Q: How can a small helical binder cover a surface where charged side chains, small hydroxyl groups and an exposed aromatic ring lie close together? That is the problem at this site on a bacterial BadM/Rrf2 family transcriptional regulator.

The target sequence is: MRLTTHSDYALRVLIYLALRPETRVSVAEIATAYDISRSHLTKVVWDLSQGGFITTTRGKAGGMQLARPADRINLGAVLRRTEPGDTLVECFGRSNLCKITPQCRARAIFREAYAAFLAVFDRYTLAELAVRRGGLAEILQLDVQ

The starting minibinder is: GHLSKKSRKLMMDMIEKLKKLKVQDAFDLYKEFDEENEDDDSAEMDRVKSRIDLFLIEYFLNQ

Predicted complex (target, then binder):
């Protein structure tokens, strides 16, 4: 089981912001830090803003910050927002066809497994990922203070 | 930063195109722009892209 690139980038954005809670951060800064496409991150940031996980600041010194403290950002909630769920599987939504084919049973099993995968993240907050020393920031080699 | 007249026009022309699109199509167009200019590491291009980034995020939050 693997997160989409969109969700992976979303978690990276949130971790970066959590480690710099009092600083406005641009898309360009994060794109450079992770060596990630700027346009990809712009879409990720928009999606996180739509979900209420980050806020953007208008004007001359534009940038973004977490919308609430990292210990109040649930990871399961983040992933349910950022994982493309229902729109990617329209062909599996036809119940008559699902009852007839092995693909319908496989889909039900995968849906249950995926729900269980996401449910693990309901037990964790962003604060538990965003540890300065000995944590994810060191593994990802982020320059954080 | 300051943008030259050429870069400001490039930026504003892109923004006007993006405003005419649905959100998904706008992000697709910007991806094309970003990819077409990925080898331009100039500070001027970085400022152009940074202003478009912020525009996209803020504009489509209010849609």
């Amino acid at each position: 089981m693997r997160l989409t690139t969109h969700s992976d980038y979303a978690l990276r954005v949130l971790i970066y912001l959590a480690l710099r809670p009092e600083t406005r951060v641009s898309v360009a800064e994060i794109a450079t830090a992770y060596d990630i496409s700027r346009s990809h991150l712009t879409k990720v940031v928009w999606d996180l803003s739509q979900g209420g996980f980050i806020t953007t600041t208008r004007g001359k010194a534009g940038g973004m910050q977490l919308a609430r403290p990292a210990d109040r950002i649930n990871l399961g909630a983040v992933l349910r927002r950022t994982e493309p769920g229902d729109t990617l599987v329209e062909c599996f939504g036809r119940s008559n066809l699902c009852k007839i084919t092995p693909q319908c049973r496989a889909r039900a099993i995968f849906r249950e497994a995926y729900a269980a995968f996401l449910a693990v993240f309901d037990r964790y907050t962003l604060a538990e990922l965003a540890v300065r020393r000995g944590g994810l920031a060191e593994i990802l080699q982020l320059d954080v203070q | 930063g300051h943008l030259s007249k050429k870069s400001r026009k490039l930026m504003m022309d892109m923004i006007e195109k993006l405003k005419k699109l649905k959100v998904q199509d706008a992000f697709d167009l910007y991806k094309e722009f970003d990819e077409e200019n990925e080898d331009d590491d100039s500070a001027e291009m970085d400022r152009v892209k940074s202003r478009i980034d912020l525009f996209l995020i803020e504009y489509f939050l209010n849609q």

A: Polar groups that give up water need new partners, while nonpolar surfaces need a close fit. The starting design approaches this with two helices. Its helix 2 lies against the target's Ser39, Thr42, Lys43 and Trp46, and its helix 3 runs from the target's Arg38 past Trp46 to Arg58. All structures and outcomes here are computed, and none is measured. Each mutant is made from, and compared with, the working design, meaning the best one so far.

Q: What does E58Y do in the binder's helix 3?

A: It is predicted to impair binding. Binder Glu58 rests against target Arg58 and forms a salt bridge with it. Tyrosine cannot supply that negative charge, which may explain the loss, although the mutant has no reliable pose to inspect.

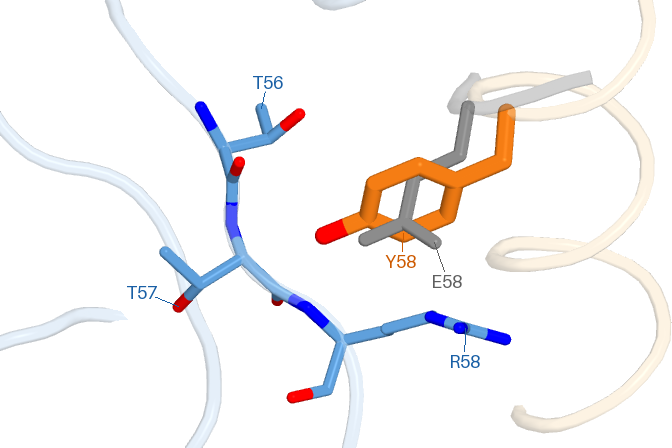
E58Y is shown with the old side chain in gray, the new one in orange, and target Thr56, Thr57 and Arg58 in blue. Dashes in these pictures mark polar contacts in a single prediction; the discussion ignores those that don't recur across predictions.

Q: And K49D, on the same helix?

A: This mutant is inferior by the score. Binder Lys49 lies along target Arg38 despite their like charges. Aspartate might seem a natural partner for arginine, but it lacks the long carbon chain that probably makes this contact. Where it would sit is uncertain.

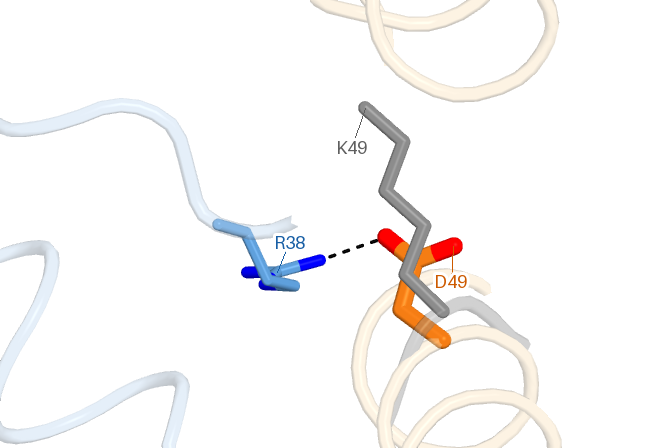
The binder's K49D substitution appears beside target Arg38.

Q: How does S50T fare, one position along?

A: It is predicted to be damaging. Binder Ser50 hydrogen-bonds to target Arg38. Threonine keeps a hydroxyl, but its extra methyl may crowd the site or turn that hydroxyl away. No dependable model of the complex confirms either idea.

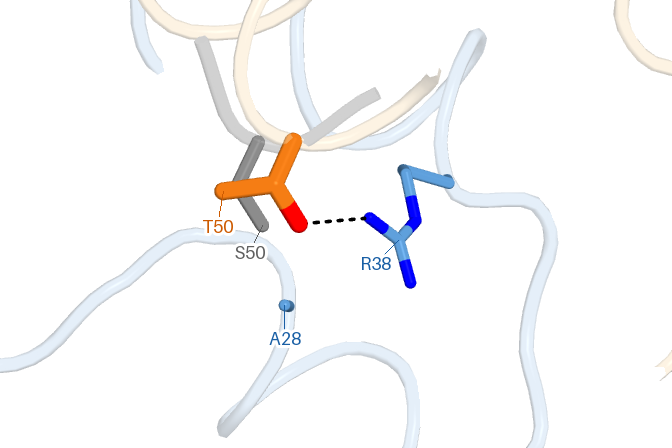
S50T is shown with target Ala28 and Arg38.

Q: What about K31E, in helix 2?

A: The substitution is predicted to improve binding, and it enters the working design. Binder Lys31 only grazes target Ser39, whereas glutamate settles against target His40 and hydrogen-bonds to it. That new polar partnership plausibly accounts for the gain, even though binder Leu61 loses its contact with target Trp46.

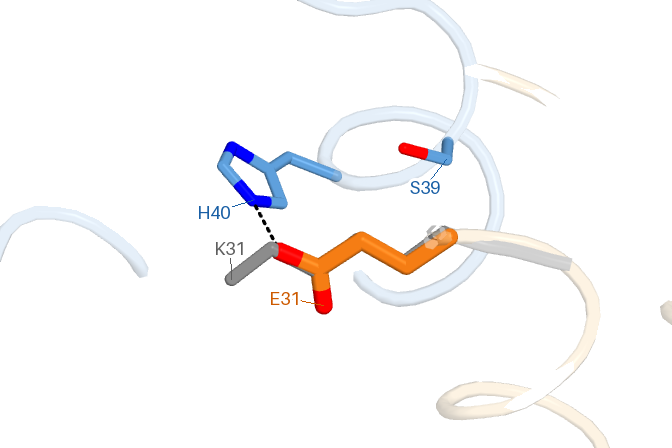
K31E is shown near target Ser39 and His40.

Q: What happens with F27L, also in helix 2?

A: The mutant is far inferior by the score. The ring of binder Phe27 spans target Thr42, Lys43 and Trp46 in the middle of the site. The leucine version cannot be placed with confidence. Leucine is hydrophobic too, but probably cannot cover the area of a broad, flat ring.

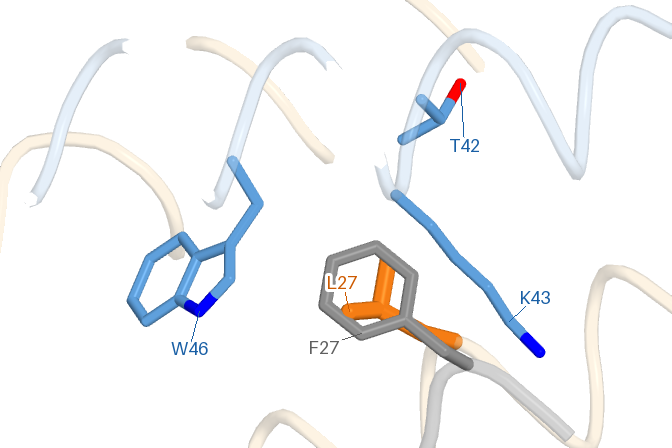
F27L appears with target Thr42, Lys43 and Trp46.

Q: Back in helix 3, how does S50V compare?

A: It is predicted to impair binding severely, and its pose is uncertain. Valine has no hydroxyl to continue the hydrogen bond from binder Ser50 to target Arg38. Since threonine keeps a hydroxyl and also loses ground, the branching near the backbone that both share may be part of the trouble.

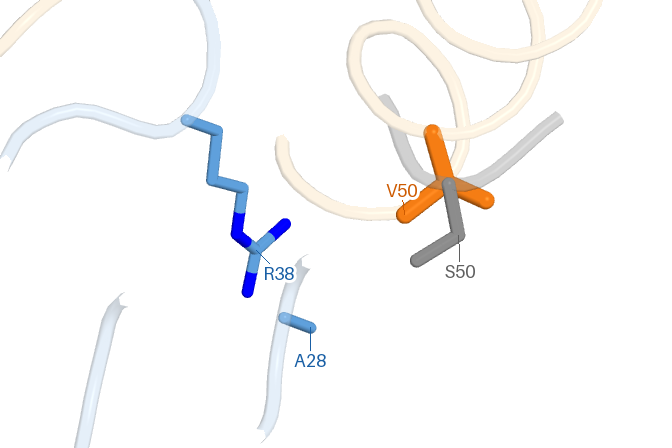
S50V is drawn alongside target Ala28 and Arg38.

Q: What is the result for Y30S?

A: It is predicted to be highly damaging. From helix 2, binder Tyr30 leans on target Ser39 and Thr42. Serine is presumably too short to fill the space the ring leaves, and no trustworthy arrangement of the complex emerges.

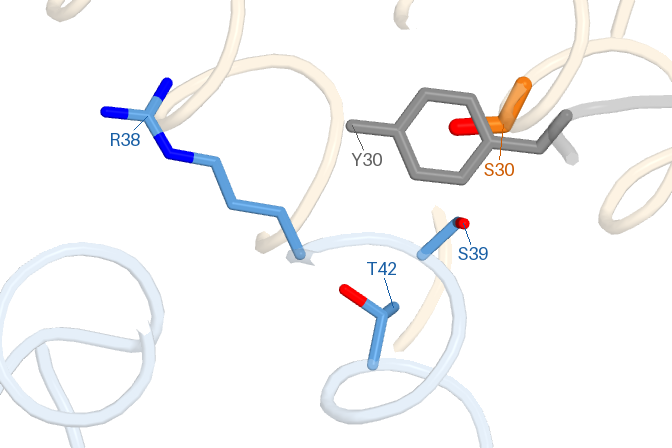
Y30S is shown with target Arg38, Ser39 and Thr42.

Q: How about L56Y, in helix 3?

A: By the score, it is far inferior. Binder Leu56 sits against target Thr42, whose methyl group suits an aliphatic neighbor. A larger, rigid tyrosine may not fit there, but the model is too uncertain to show a clash.

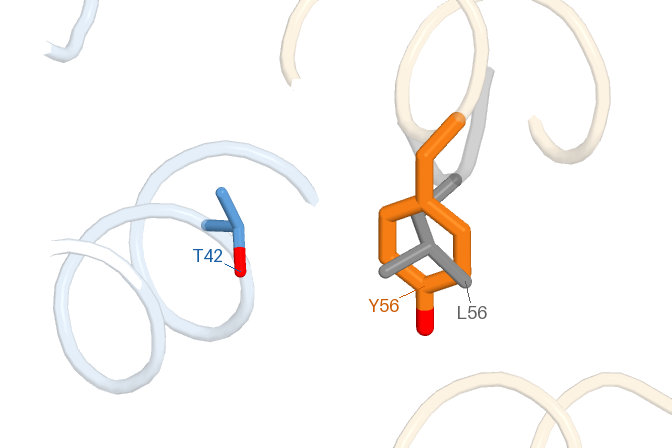
L56Y appears next to target Thr42.

Q: And L56T, at the same position?

A: This is predicted to impair binding greatly as well, again without a reliable pose. Threonine is shorter, more polar and less suited to a helix, so it may lose leucine's contact with target Thr42. Together, the two mutants suggest a preference for a medium-sized nonpolar side chain.

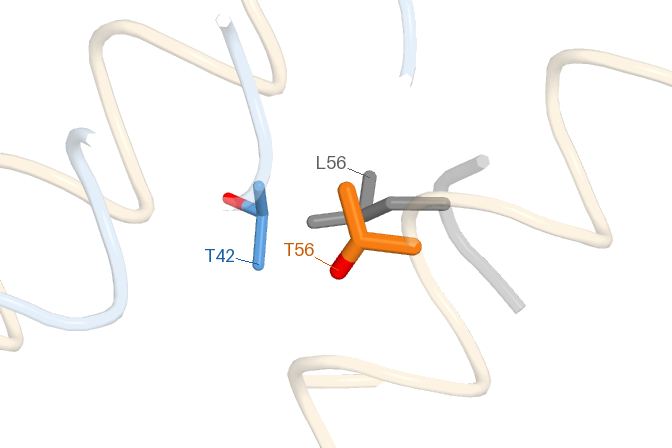
L56T is drawn with target Thr42.

Q: What does K49E do?

A: It is predicted to be strongly damaging. Glutamate is longer than aspartate, yet no credible pose shows it replacing binder Lys49 against target Arg38. Length alone may therefore not be the issue. Either acid would sit near the binder's own Asp46 and Asp53, and repulsion could unsettle helix 3.

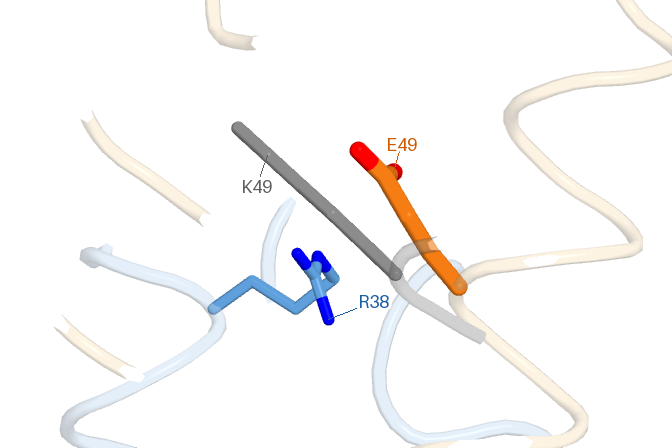
K49E is shown beside target Arg38.

Q: What follows from V23P, in helix 2?

A: The mutant is far inferior by the score. Binder Val23 offers a nonpolar surface to target Trp46. Proline restricts the backbone and lacks an amide hydrogen, so it may distort this part of the helix, though its own contacts cannot be assigned.

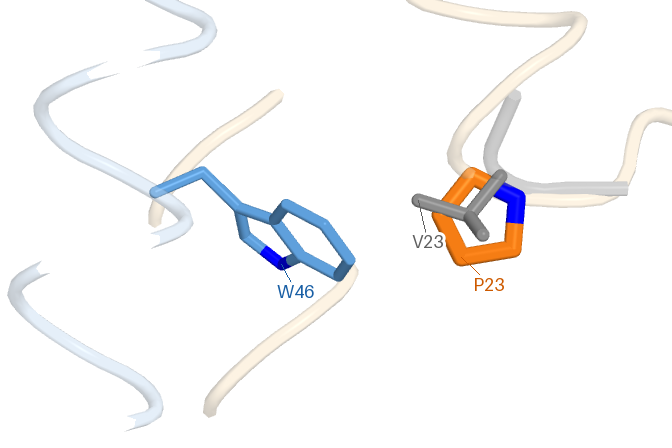
V23P appears with target Trp46.

Q: How does K49D fare now that the binder carries Glu31?

A: Against this working design, it is predicted to impair binding severely. As before, the contact between binder Lys49 and target Arg38 gives way to an unresolved complex. The substitution in helix 2 evidently does not make aspartate acceptable here.

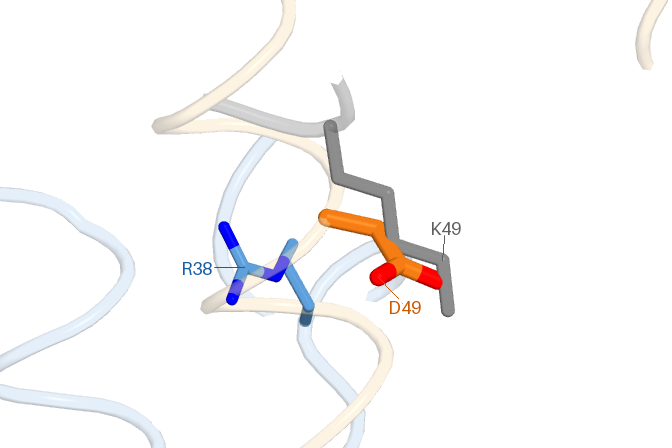
K49D is laid onto the earlier design's pose, with target Arg38 drawn.

Q: What about F55Y, in helix 3?

A: It is predicted to be very damaging, with no dependable pose. Binder Phe55 only brushes target Arg58, so the contacts do not explain so large an effect. One possibility is that the added hydroxyl disturbs the binder's own packing.

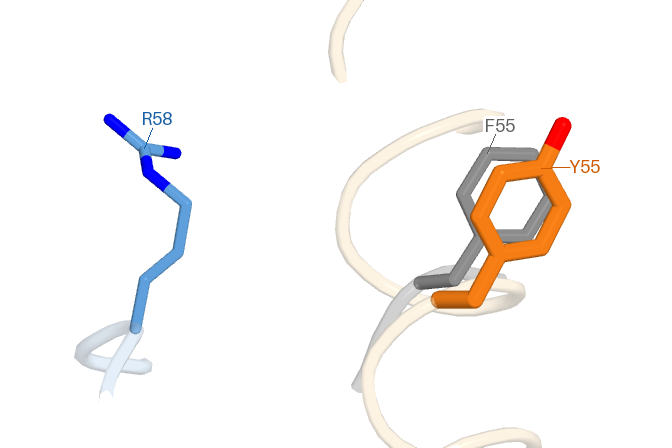
F55Y is shown near target Arg58.

Q: And E31R, in helix 2?

A: That mutant is inferior by the score. Binder Glu31 touches target His40 and hydrogen-bonds to it, while arginine merely skims target Ser39, much like the original lysine. Both basic residues miss the histidine, which supports a preference for glutamate here.

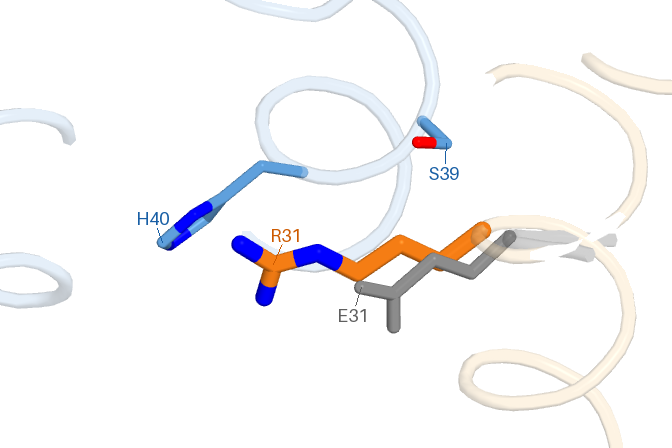
E31R is drawn with target Ser39 and His40.

Q: What does I57Y do in helix 3?

A: It is predicted to impair binding sharply. Binder Ile57 nestles among target Thr42, Val45 and Trp46, a largely nonpolar patch. Tyrosine is probably too long for that space and brings a hydroxyl that needs a partner. Its placement remains uncertain.

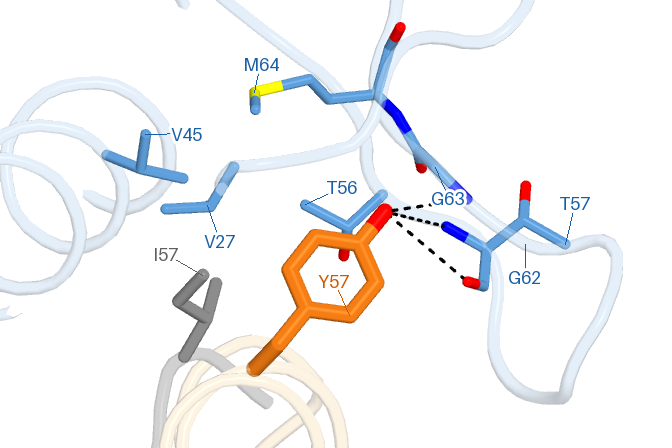
I57Y appears with target residues including Val27, Val45, Thr56 and Met64.

Q: How does E58Y compare on the current working design?

A: Here it is far inferior by the score. In this background, binder Glu58 lies against target Arg58 without a modelled salt bridge, and tyrosine again yields no reliable complex. General attraction between opposite charges may matter even when a direct bridge is absent.

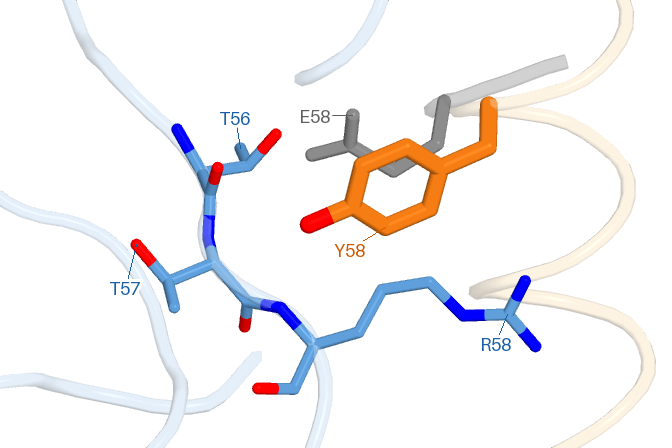
E58Y is shown with target Thr56, Thr57 and Arg58.

Q: What happens with D53E, on the same helix?

A: It is predicted to be highly advantageous, and it joins K31E in the working design. Binder Asp53 contacts target Val27 and Arg38, forms a salt bridge with that arginine, and hydrogen-bonds to target Thr42. Glutamate keeps both contacts and the bridge, but rests against the threonine instead of hydrogen-bonding to it. A backbone hydrogen bond from binder Phe60 to target Trp46 also disappears. The extra methylene may let the charges pair more comfortably while adding packing, though the contacts alone do not explain the size of the gain.

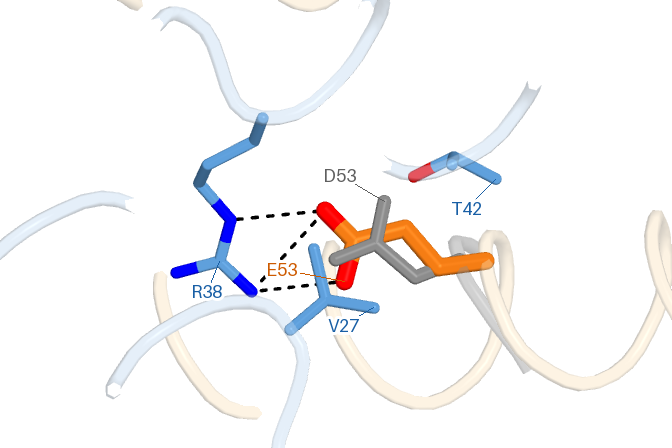
D53E is drawn among target Val27, Arg38 and Thr42.

Q: And N37H, in helix 2?

A: It is predicted to be tolerated, with essentially no change, and is not carried forward. Neither asparagine nor histidine at this binder position makes lasting contact with the target. The backbone hydrogen bond between binder Phe60 and target Trp46 returns without evident benefit.

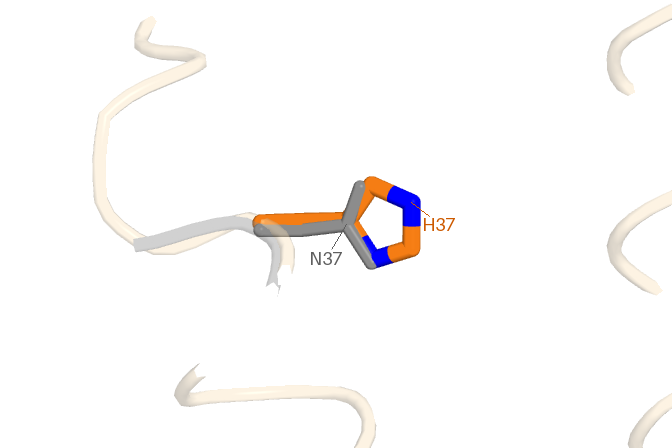
N37H is shown with no target residue close enough to be drawn.

Q: Which design comes out best overall?

A: The one carrying K31E and D53E, which is far superior to the start by the score and has a confidently predicted interface. In its model, binder Glu31 lies against target Ser39, so the hydrogen bond to target His40 seen earlier is not a constant feature.

Its sequence is: GHLSKKSRKLMMDMIEKLKKLKVQDAFDLYEEFDEENEDDDSAEMDRVKSRIELFLIEYFLNQ

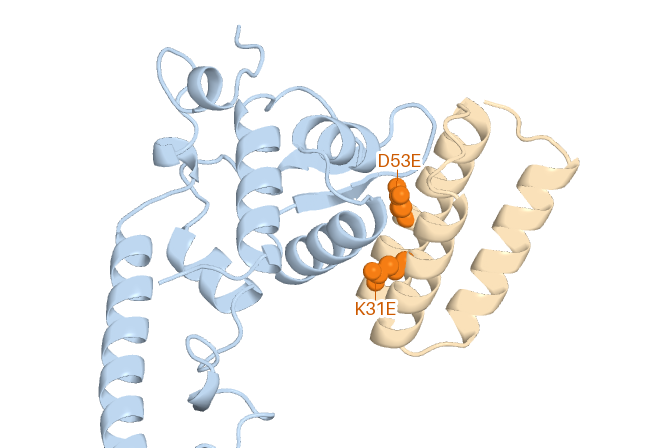
The whole final complex is shown with the target in pale blue, the binder in pale orange, and the side chains changed by K31E and D53E as orange spheres.

Q: What does this target want from a binder?

A: The predictions favor a closely fitted nonpolar center over target Thr42, Val45 and Trp46. The binder supplies it with an aromatic ring at Phe27 and aliphatic side chains at Val23, Leu56 and Ile57, flanked by the ring of Tyr30 on target Ser39.

Around that center, they favor precisely placed polar groups. Target Arg38 is best met by glutamate at binder position 53, the small hydroxyl of Ser50 and the long chain of Lys49. Glutamate is also preferred at binder position 58, facing target Arg58, and at binder position 31, near target Ser39 and His40. The binder's Asp34, Asp46, Leu54, Phe60 and Leu61 make modelled contacts too, but no mutant tests them.

The predictions argue against acids at binder position 49, branching at 50, smaller side chains at 27, 30 or 56, proline at 23, and tyrosine anywhere from 55 to 58. Matching the target's charge is expected to help only where the side chain also suits the space and its neighbors on the binder.